Designing a minibinder against a SnoaL-like protein

The target was a SnoaL-like domain-containing protein from Rhodobacterales.

Target sequence: MAVMPNSPTATVGHQAHPIATHCHSDRCCGCIGGAASSERREFQREGQSVQTPSQLHQSGLEFLRAYNQCFYDKDLVALKGLYSSTSFTVFWDNHPNCDSNTLDDHFEKLSTFFSKGKLTESGSVEPLLIEELQTRASSGMLLVTAILRYQSAPIPGVRSSFVLVEEDGRWKALHIHHSFDPNEPA

Starting binder sequence: RRRRRFSSREIREAFQEFFDAYMSGDADDDDIEDFRDFLNDDLSDEEFRRQLRHFPFFFIAILLALRSR

Structure prediction before any mutation:
Amino acid sequence: MAVMPNSPTATVGHQAHPIATHCHSDRCCGCIGGAASSERREFQREGQSVQTPSQLHQSGLEFLRAYNQCFYDKDLVALKGLYSSTSFTVFWDNHPNCDSNTLDDHFEKLSTFFSKGKLTESGSVEPLLIEELQTRASSGMLLVTAILRYQSAPIPGVRSSFVLVEEDGRWKALHIHHSFDPNEPA
Amino acid sequence: RRRRRFSSREIREAFQEFFDAYMSGDADDDDIEDFRDFLNDDLSDEEFRRQLRHFPFFFIAILLALRSR
Repeated sequence: MAVMPNSPTATVGHQAHPIATHCHSDRCCGCIGGAASSERREFQREGQSVQTPSQLHQSGLEFLRAYNQCFYDKDLVALKGLYSSTSFTVFWDNHPNCDSNTLDDHFEKLSTFFSKGKLTESGSVEPLLIEELQTRASSGMLLVTAILRYQSAPIPGVRSSFVLVEEDGRWKALHIHHSFDPNEPA
Repeated sequence: RRRRRFSSREIREAFQEFFDAYMSGDADDDDIEDFRDFLNDDLSDEEFRRQLRHFPFFFIAILLALRSR
């Protein structure tokens, strides 16, 4: 019980650590590691899965692709699996009748919306283009932001934010915010 | 073709009326087909695009689907 090296087993945060190849405000998001120059780190995590910045970006992209596919397929069961079961809020496009403070209310609205399936019989709902994807993790949450665009009507784009938590080994949304880009013409 | 059958205000009113009927569940199949025809036969691309930002993001998907025929 003599030696106490502080480094590899320290209680330092394992997710956003001193580190390395990207960010140096240490203990910041996405970094893992440790020895060279302040921030880089090569830290081993302490029993939780810790994702690198590249893995976080891929996780965000995979979430958005799955989200987009569920709307394309009108698959409410799969879509519900992308949402947190413990809490959920959504703000849609500054339209007051589309906001929801519970998952049940949100899915009631989506169920009504998708029941008009014949509106898309000759063509599926167009998938969204995902642009300017960014991810940032802190405190067990993953923030995913992007500009979403319909290919056939790309302007204005929608600035979208998704707050994800890890549940049952998957990233699931507990908050979603969509708003039109005010700097793009009407 | 440069024919203008509708003022900008008339177009917005038609979109709003359809949106309200759709979201309340009051739009029947004839209403939907009449609006599809309006979108595809009577509006330029510019007139259509000017309406999109006034409606919720998910409804834009419906408008795009109706416009694609």

All structures and binding outcomes here were computed, and none was checked by experiment.

1. The first mutant combined R49Q and F55V, and computed binding rose sharply. Binder R49, in helix 3, had made no lasting contact, whereas the glutamine hydrogen-bonded to the backbone of target I155 and lay against A186. Loop position 55 only grazed target F180 with either side chain. The binder also shifted, bringing its I32, F57 and L64 against target K116, F180 and S152, respectively. The new hydrogen bond may have helped, but neither substitution was tested alone. This mutant became the working design.

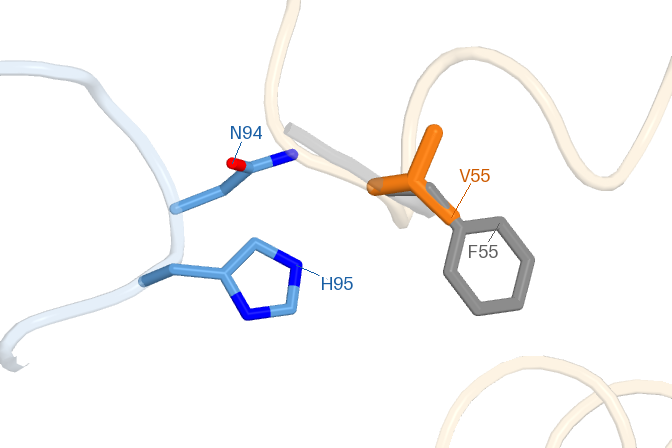
F55V near target N94 and H95, with the old side chain in gray, the new one in orange and target residues in blue. These views use one predicted model apiece and draw its polar contacts as dashes; the text goes by what most predictions agree on, which may be fewer bonds.

2. With R53K and V55T, computed binding went down. In the binder's loop, R53 had rested on target P156 and hydrogen-bonded to the backbone of E184. Lysine lost both contacts and lay against A186, while T55 only brushed the target. Arginine's broad guanidinium group may have suited this spot better, although the binder also moved and the two effects could not be separated.

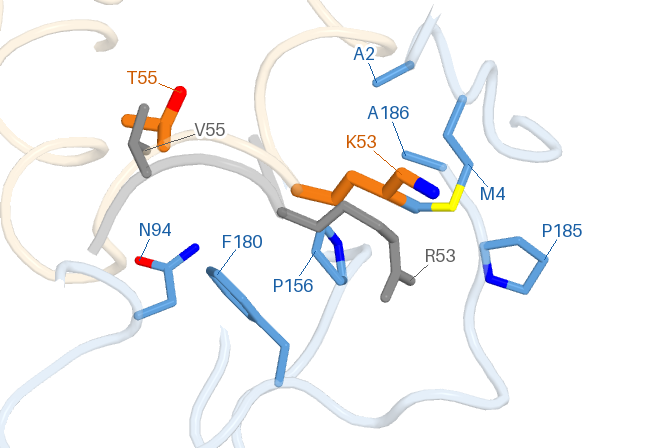
R53K and V55T, with target residues including N94, P156, F180 and A186.

3. I62V left computed binding about level. In helix 4, valine sat against target F113 and L119 just as isoleucine had, so this hydrophobic patch seemed to tolerate the loss of one carbon. The working design kept I62.

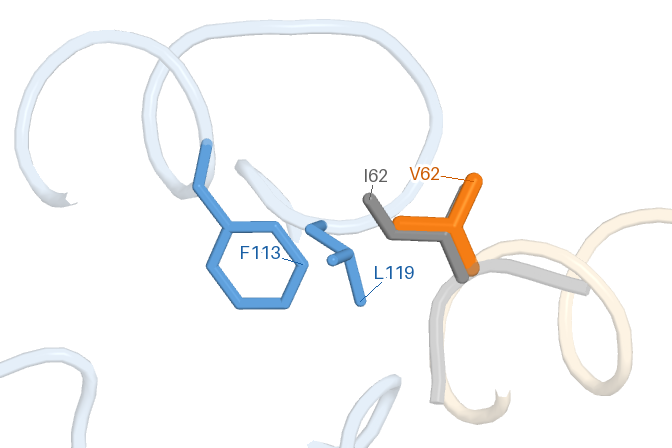
I62V beside target F113 and L119.

4. Computed binding fell with F57L. Binder F57, in helix 4, had nestled among target L128, L148, Y150, V158 and F180. Leucine gave up L148 and F180, though it reached H178 and added a backbone hydrogen bond to D93. A broad aromatic ring probably filled this largely hydrophobic pocket better than a shorter, branched side chain.

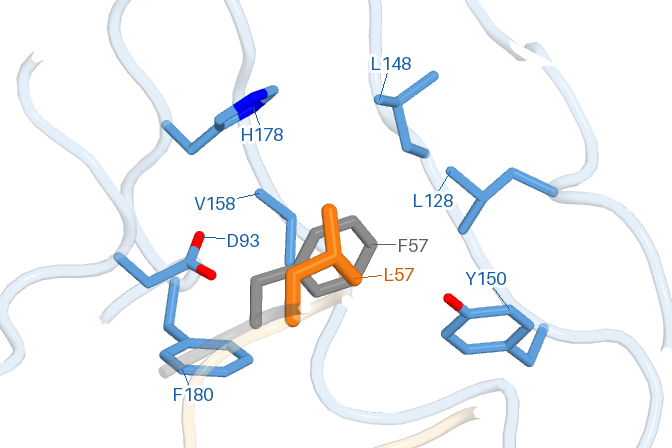
F57L among target D93, L128, L148, Y150, V158, H178 and F180.

5. L64R sent computed binding down steeply. The helix 4 leucine had covered target Y150, S152 and A153, and with arginine the binder could no longer be placed reliably. There were thus no new contacts to interpret, but a long, charged side chain was plausibly a poor match for a surface that suited a compact, nonpolar one.

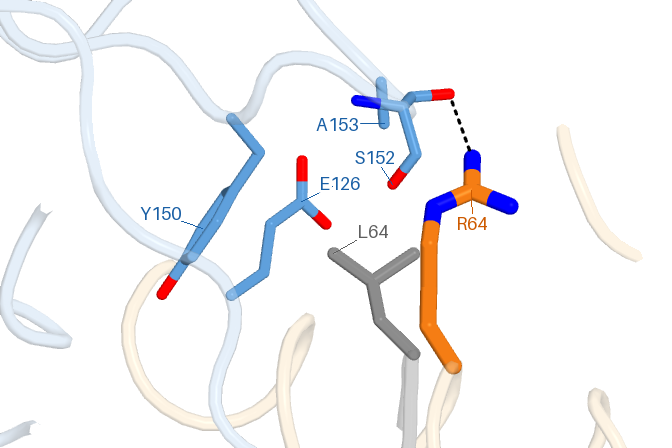
L64R with target E126, Y150, S152 and A153.

6. Pairing M23Y with F58M lowered computed binding. In helix 1, M23 had touched target K109 and F113, and tyrosine kept only F113. In helix 4, F58 had lain against target W92, C98 and F113, and methionine exchanged C98 for F71. Replacing a rigid ring with a flexible chain among these aromatics may have been costly, but so may the lost K109 contact.

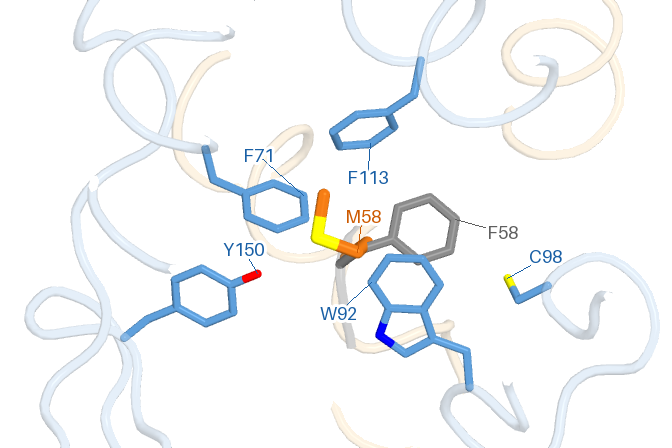
F58M with target F71, W92, C98, F113 and Y150.

7. A large drop in computed binding followed Y22N and R53F. Binder Y22, in helix 1, had leaned on target F113, K116 and L119 and hydrogen-bonded to the F113 backbone, while R53 had engaged P156 and E184. The mutant had no dependable placement on the target. Asparagine lacks tyrosine's reach and phenylalanine lacks arginine's hydrogen-bond donors, so either could have been responsible.

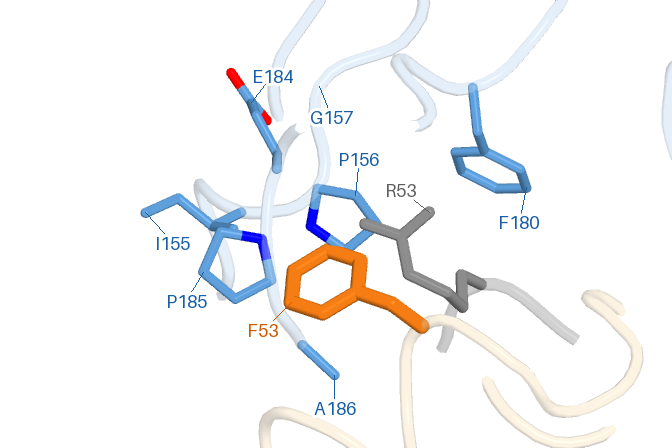
R53F laid onto the earlier design's pose, with target residues including P156, F180 and E184.

8. The mutant carrying F59Y and L64M showed far lower computed binding. In helix 4, Y59 pressed on target F113, which F59 had only skimmed, while M64 kept S152 and A153 but lost Y150. The binder shifted, and its M23 and I32 parted from target K109 and K116. Losing leucine's fit against Y150 was one possible cause, though the tyrosine could not be ruled out.

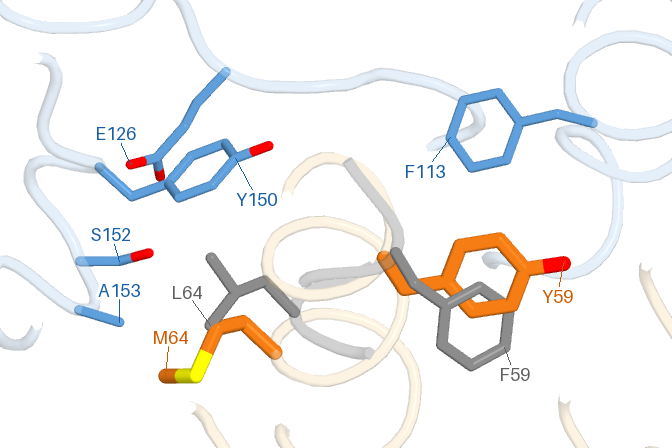
F59Y and L64M with target F113, E126, Y150, S152 and A153.

9. On its own, F58P brought computed binding down. Of the phenylalanine's three target partners, W92, C98 and F113, proline retained only W92. Its small ring probably left the aromatic pocket underfilled, and its lack of a backbone NH may also have mattered.

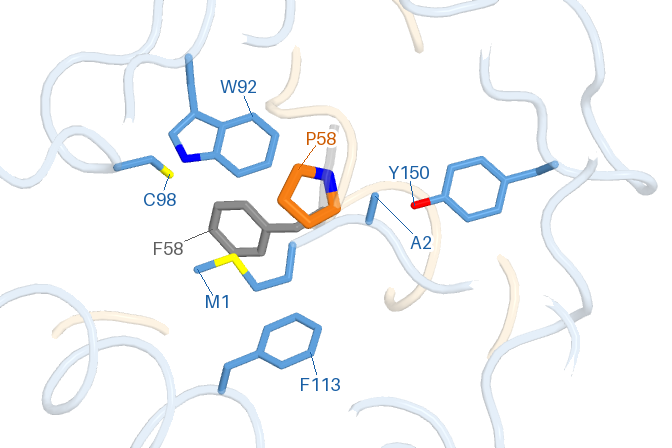
F58P with target residues including W92, C98, F113 and Y150.

10. A61L reduced computed binding. The helix 4 alanine had faced target V125 and Y150, and leucine kept both while adding F113. The extra contact did not explain the decline, but a bulky side chain here may have hindered the helix from settling close to the target.

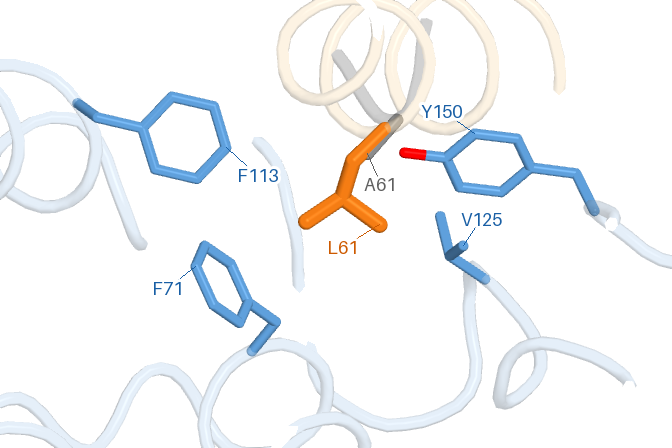
A61L with target F71, F113, V125 and Y150.

11. With A61G, computed binding went up. Glycine gave up alanine's packing against target V125 and Y150, but the binder's backbone now hydrogen-bonded to Y150 at both positions 58 and 61. Glycine usually destabilizes a helix, yet here removing the methyl group seemed to allow a closer approach, which also fitted the result for leucine. The mutant became the working design.

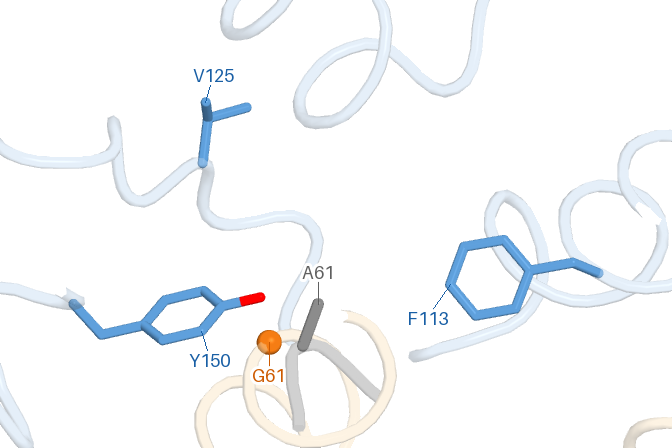
A61G with target F113, V125 and Y150.

12. Together, R36D and F59N decreased computed binding. Binder R36, in helix 2, had only brushed target S122, and aspartate made no stable contact. Position 59 stayed at the fringe of target F113. The clearer changes came in helix 1, where F19 left target H95 and Y22 lost its hold on F113, hydrogen-bonding to the K116 backbone instead. The effect may therefore have been indirect.

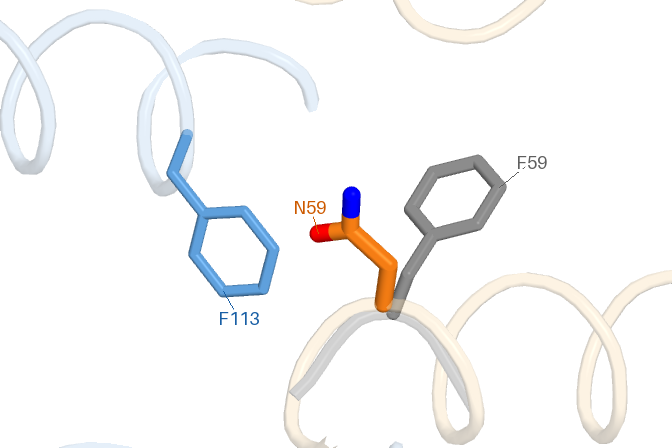
F59N beside target F113.

13. Computed binding dropped a long way with Q49M and L64F. Methionine could not reproduce the glutamine's hydrogen bond to the backbone of target I155, and merely grazed S152 and A153. Binder L64 had lain against target Y150 and A153, whereas phenylalanine touched S152 and A153. As in mutant 8, replacing the leucine cost the Y150 contact, but a second substitution again obscured the cause.

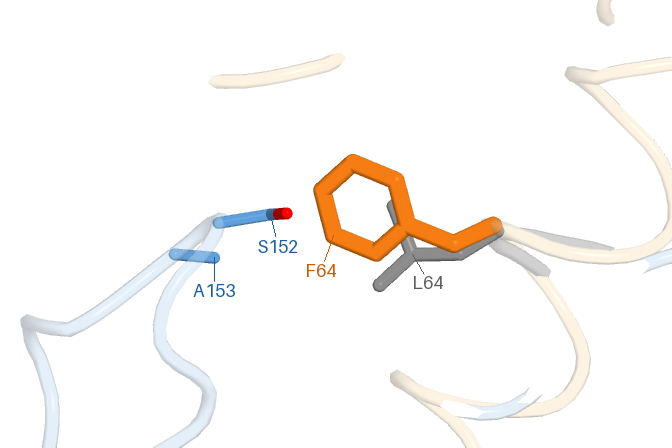
L64F near target S152 and A153, with the old binder laid onto the new pose.

14. Q49E with L52A also produced a steep fall in computed binding. These helix 3 positions had held a target loop, Q49 by its hydrogen bond to I155 and L52 by resting on P156. Neither replacement kept a lasting contact. Glutamate resembles glutamine in shape but cannot donate a hydrogen bond to a backbone carbonyl, and alanine was probably too short to reach the proline.

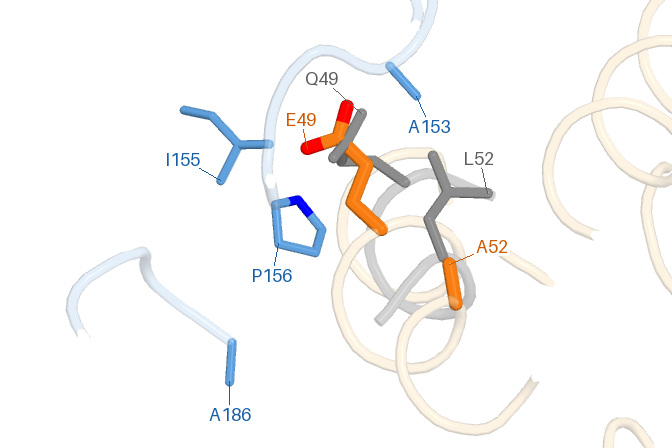
Q49E and L52A with target A153, I155, P156 and A186.

15. A27V and L52Q moved computed binding down. The backbone of binder loop residue A27 had hydrogen-bonded to target K116, and with valine that bond disappeared. Q52 traded leucine's packing on target P156 for a hydrogen bond to the I155 backbone. Both mutants that replaced L52 lost P156, suggesting that a nonpolar cover for this proline was useful, although neither isolated it.

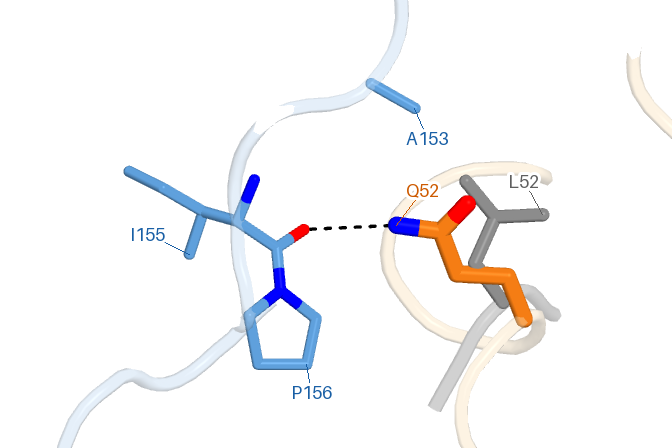
L52Q with target A153, I155 and P156.

16. For S8D with A27L, computed binding rose. Position 8, in helix 1, made no persistent target contact before or after, and L27 kept the same backbone hydrogen bond to target K116 as alanine. The contacts did not account for the gain, and neither substitution could be credited alone. Both were carried into the working design.

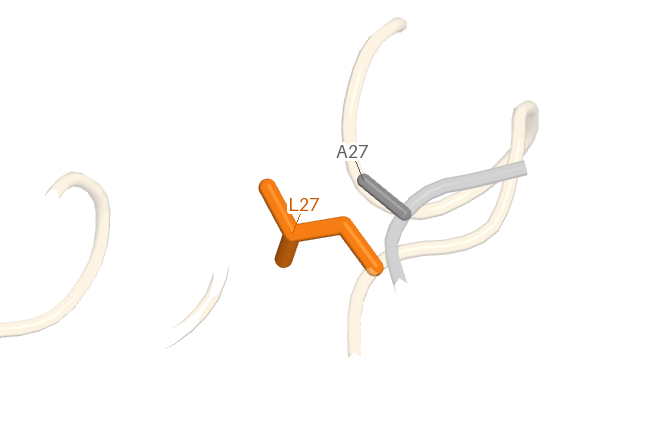
A27L, with no target residue close enough to be drawn.

17. Combining D45Q with F58P took computed binding down. Position 45, in helix 3, had no regular target partner in either form. Binder F58 by now touched target Y67, F71, W92, F113 and L128 and made a backbone hydrogen bond to Y150. Proline lost Y67, L128 and that bond, and binder L27 let go of target K116. In agreement with mutant 9, the pocket appeared to prefer the larger ring.

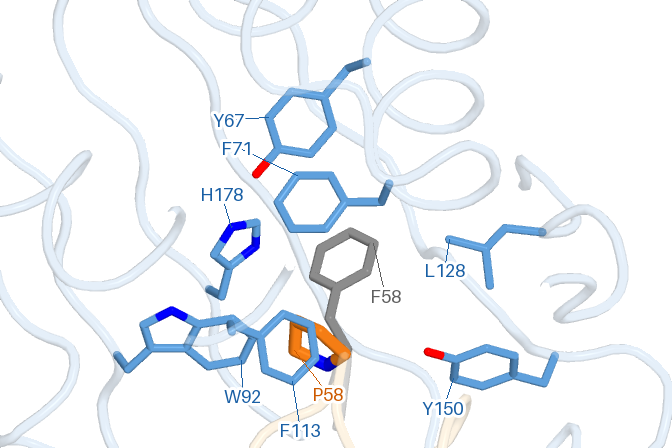
F58P with target Y67, F71, W92, F113, L128, Y150 and H178.

The best design overall was mutant 16, which carried S8D, A27L, R49Q, F55V and A61G. Its computed binding was far above that of the starting binder, and its interface was predicted with confidence.

Final binder sequence: RRRRRFSDREIREAFQEFFDAYMSGDLDDDDIEDFRDFLNDDLSDEEFQRQLRHVPFFFIGILLALRSR

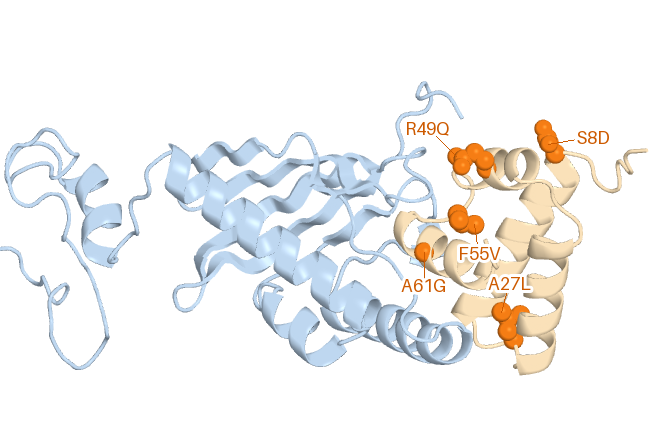
The final complex, with the target in pale blue, the binder in pale orange and the side chains that differ from the start as orange spheres.

The predictions favored a binder that engaged this target chiefly through helix 4. They preferred phenylalanine at 57, among target L128, L148, Y150, V158 and F180, and at 58, among Y67, F71, W92 and F113. Glycine did best at 61, where the backbone met target Y150, and leucine at 64, over Y150 and A153. Position 62 accepted isoleucine or valine against target F113.

Around this core, the favored design used Q49 as a hydrogen-bond partner for the target I155 backbone, L52 as a nonpolar cover for P156, and R53 to reach P156, F180 and the D181 backbone. Binder Y22 and M23 lay against target F113, and the backbone at 27 bonded to K116. These preferences were less certain, because they came from paired substitutions.

The predictions argued against shrinking the rings at 57 and 58, adding bulk at 61, or placing arginine at 64. Methionine and phenylalanine at 64, and side chains unable to donate a hydrogen bond at 49, also accompanied large computed losses, though always alongside a second substitution.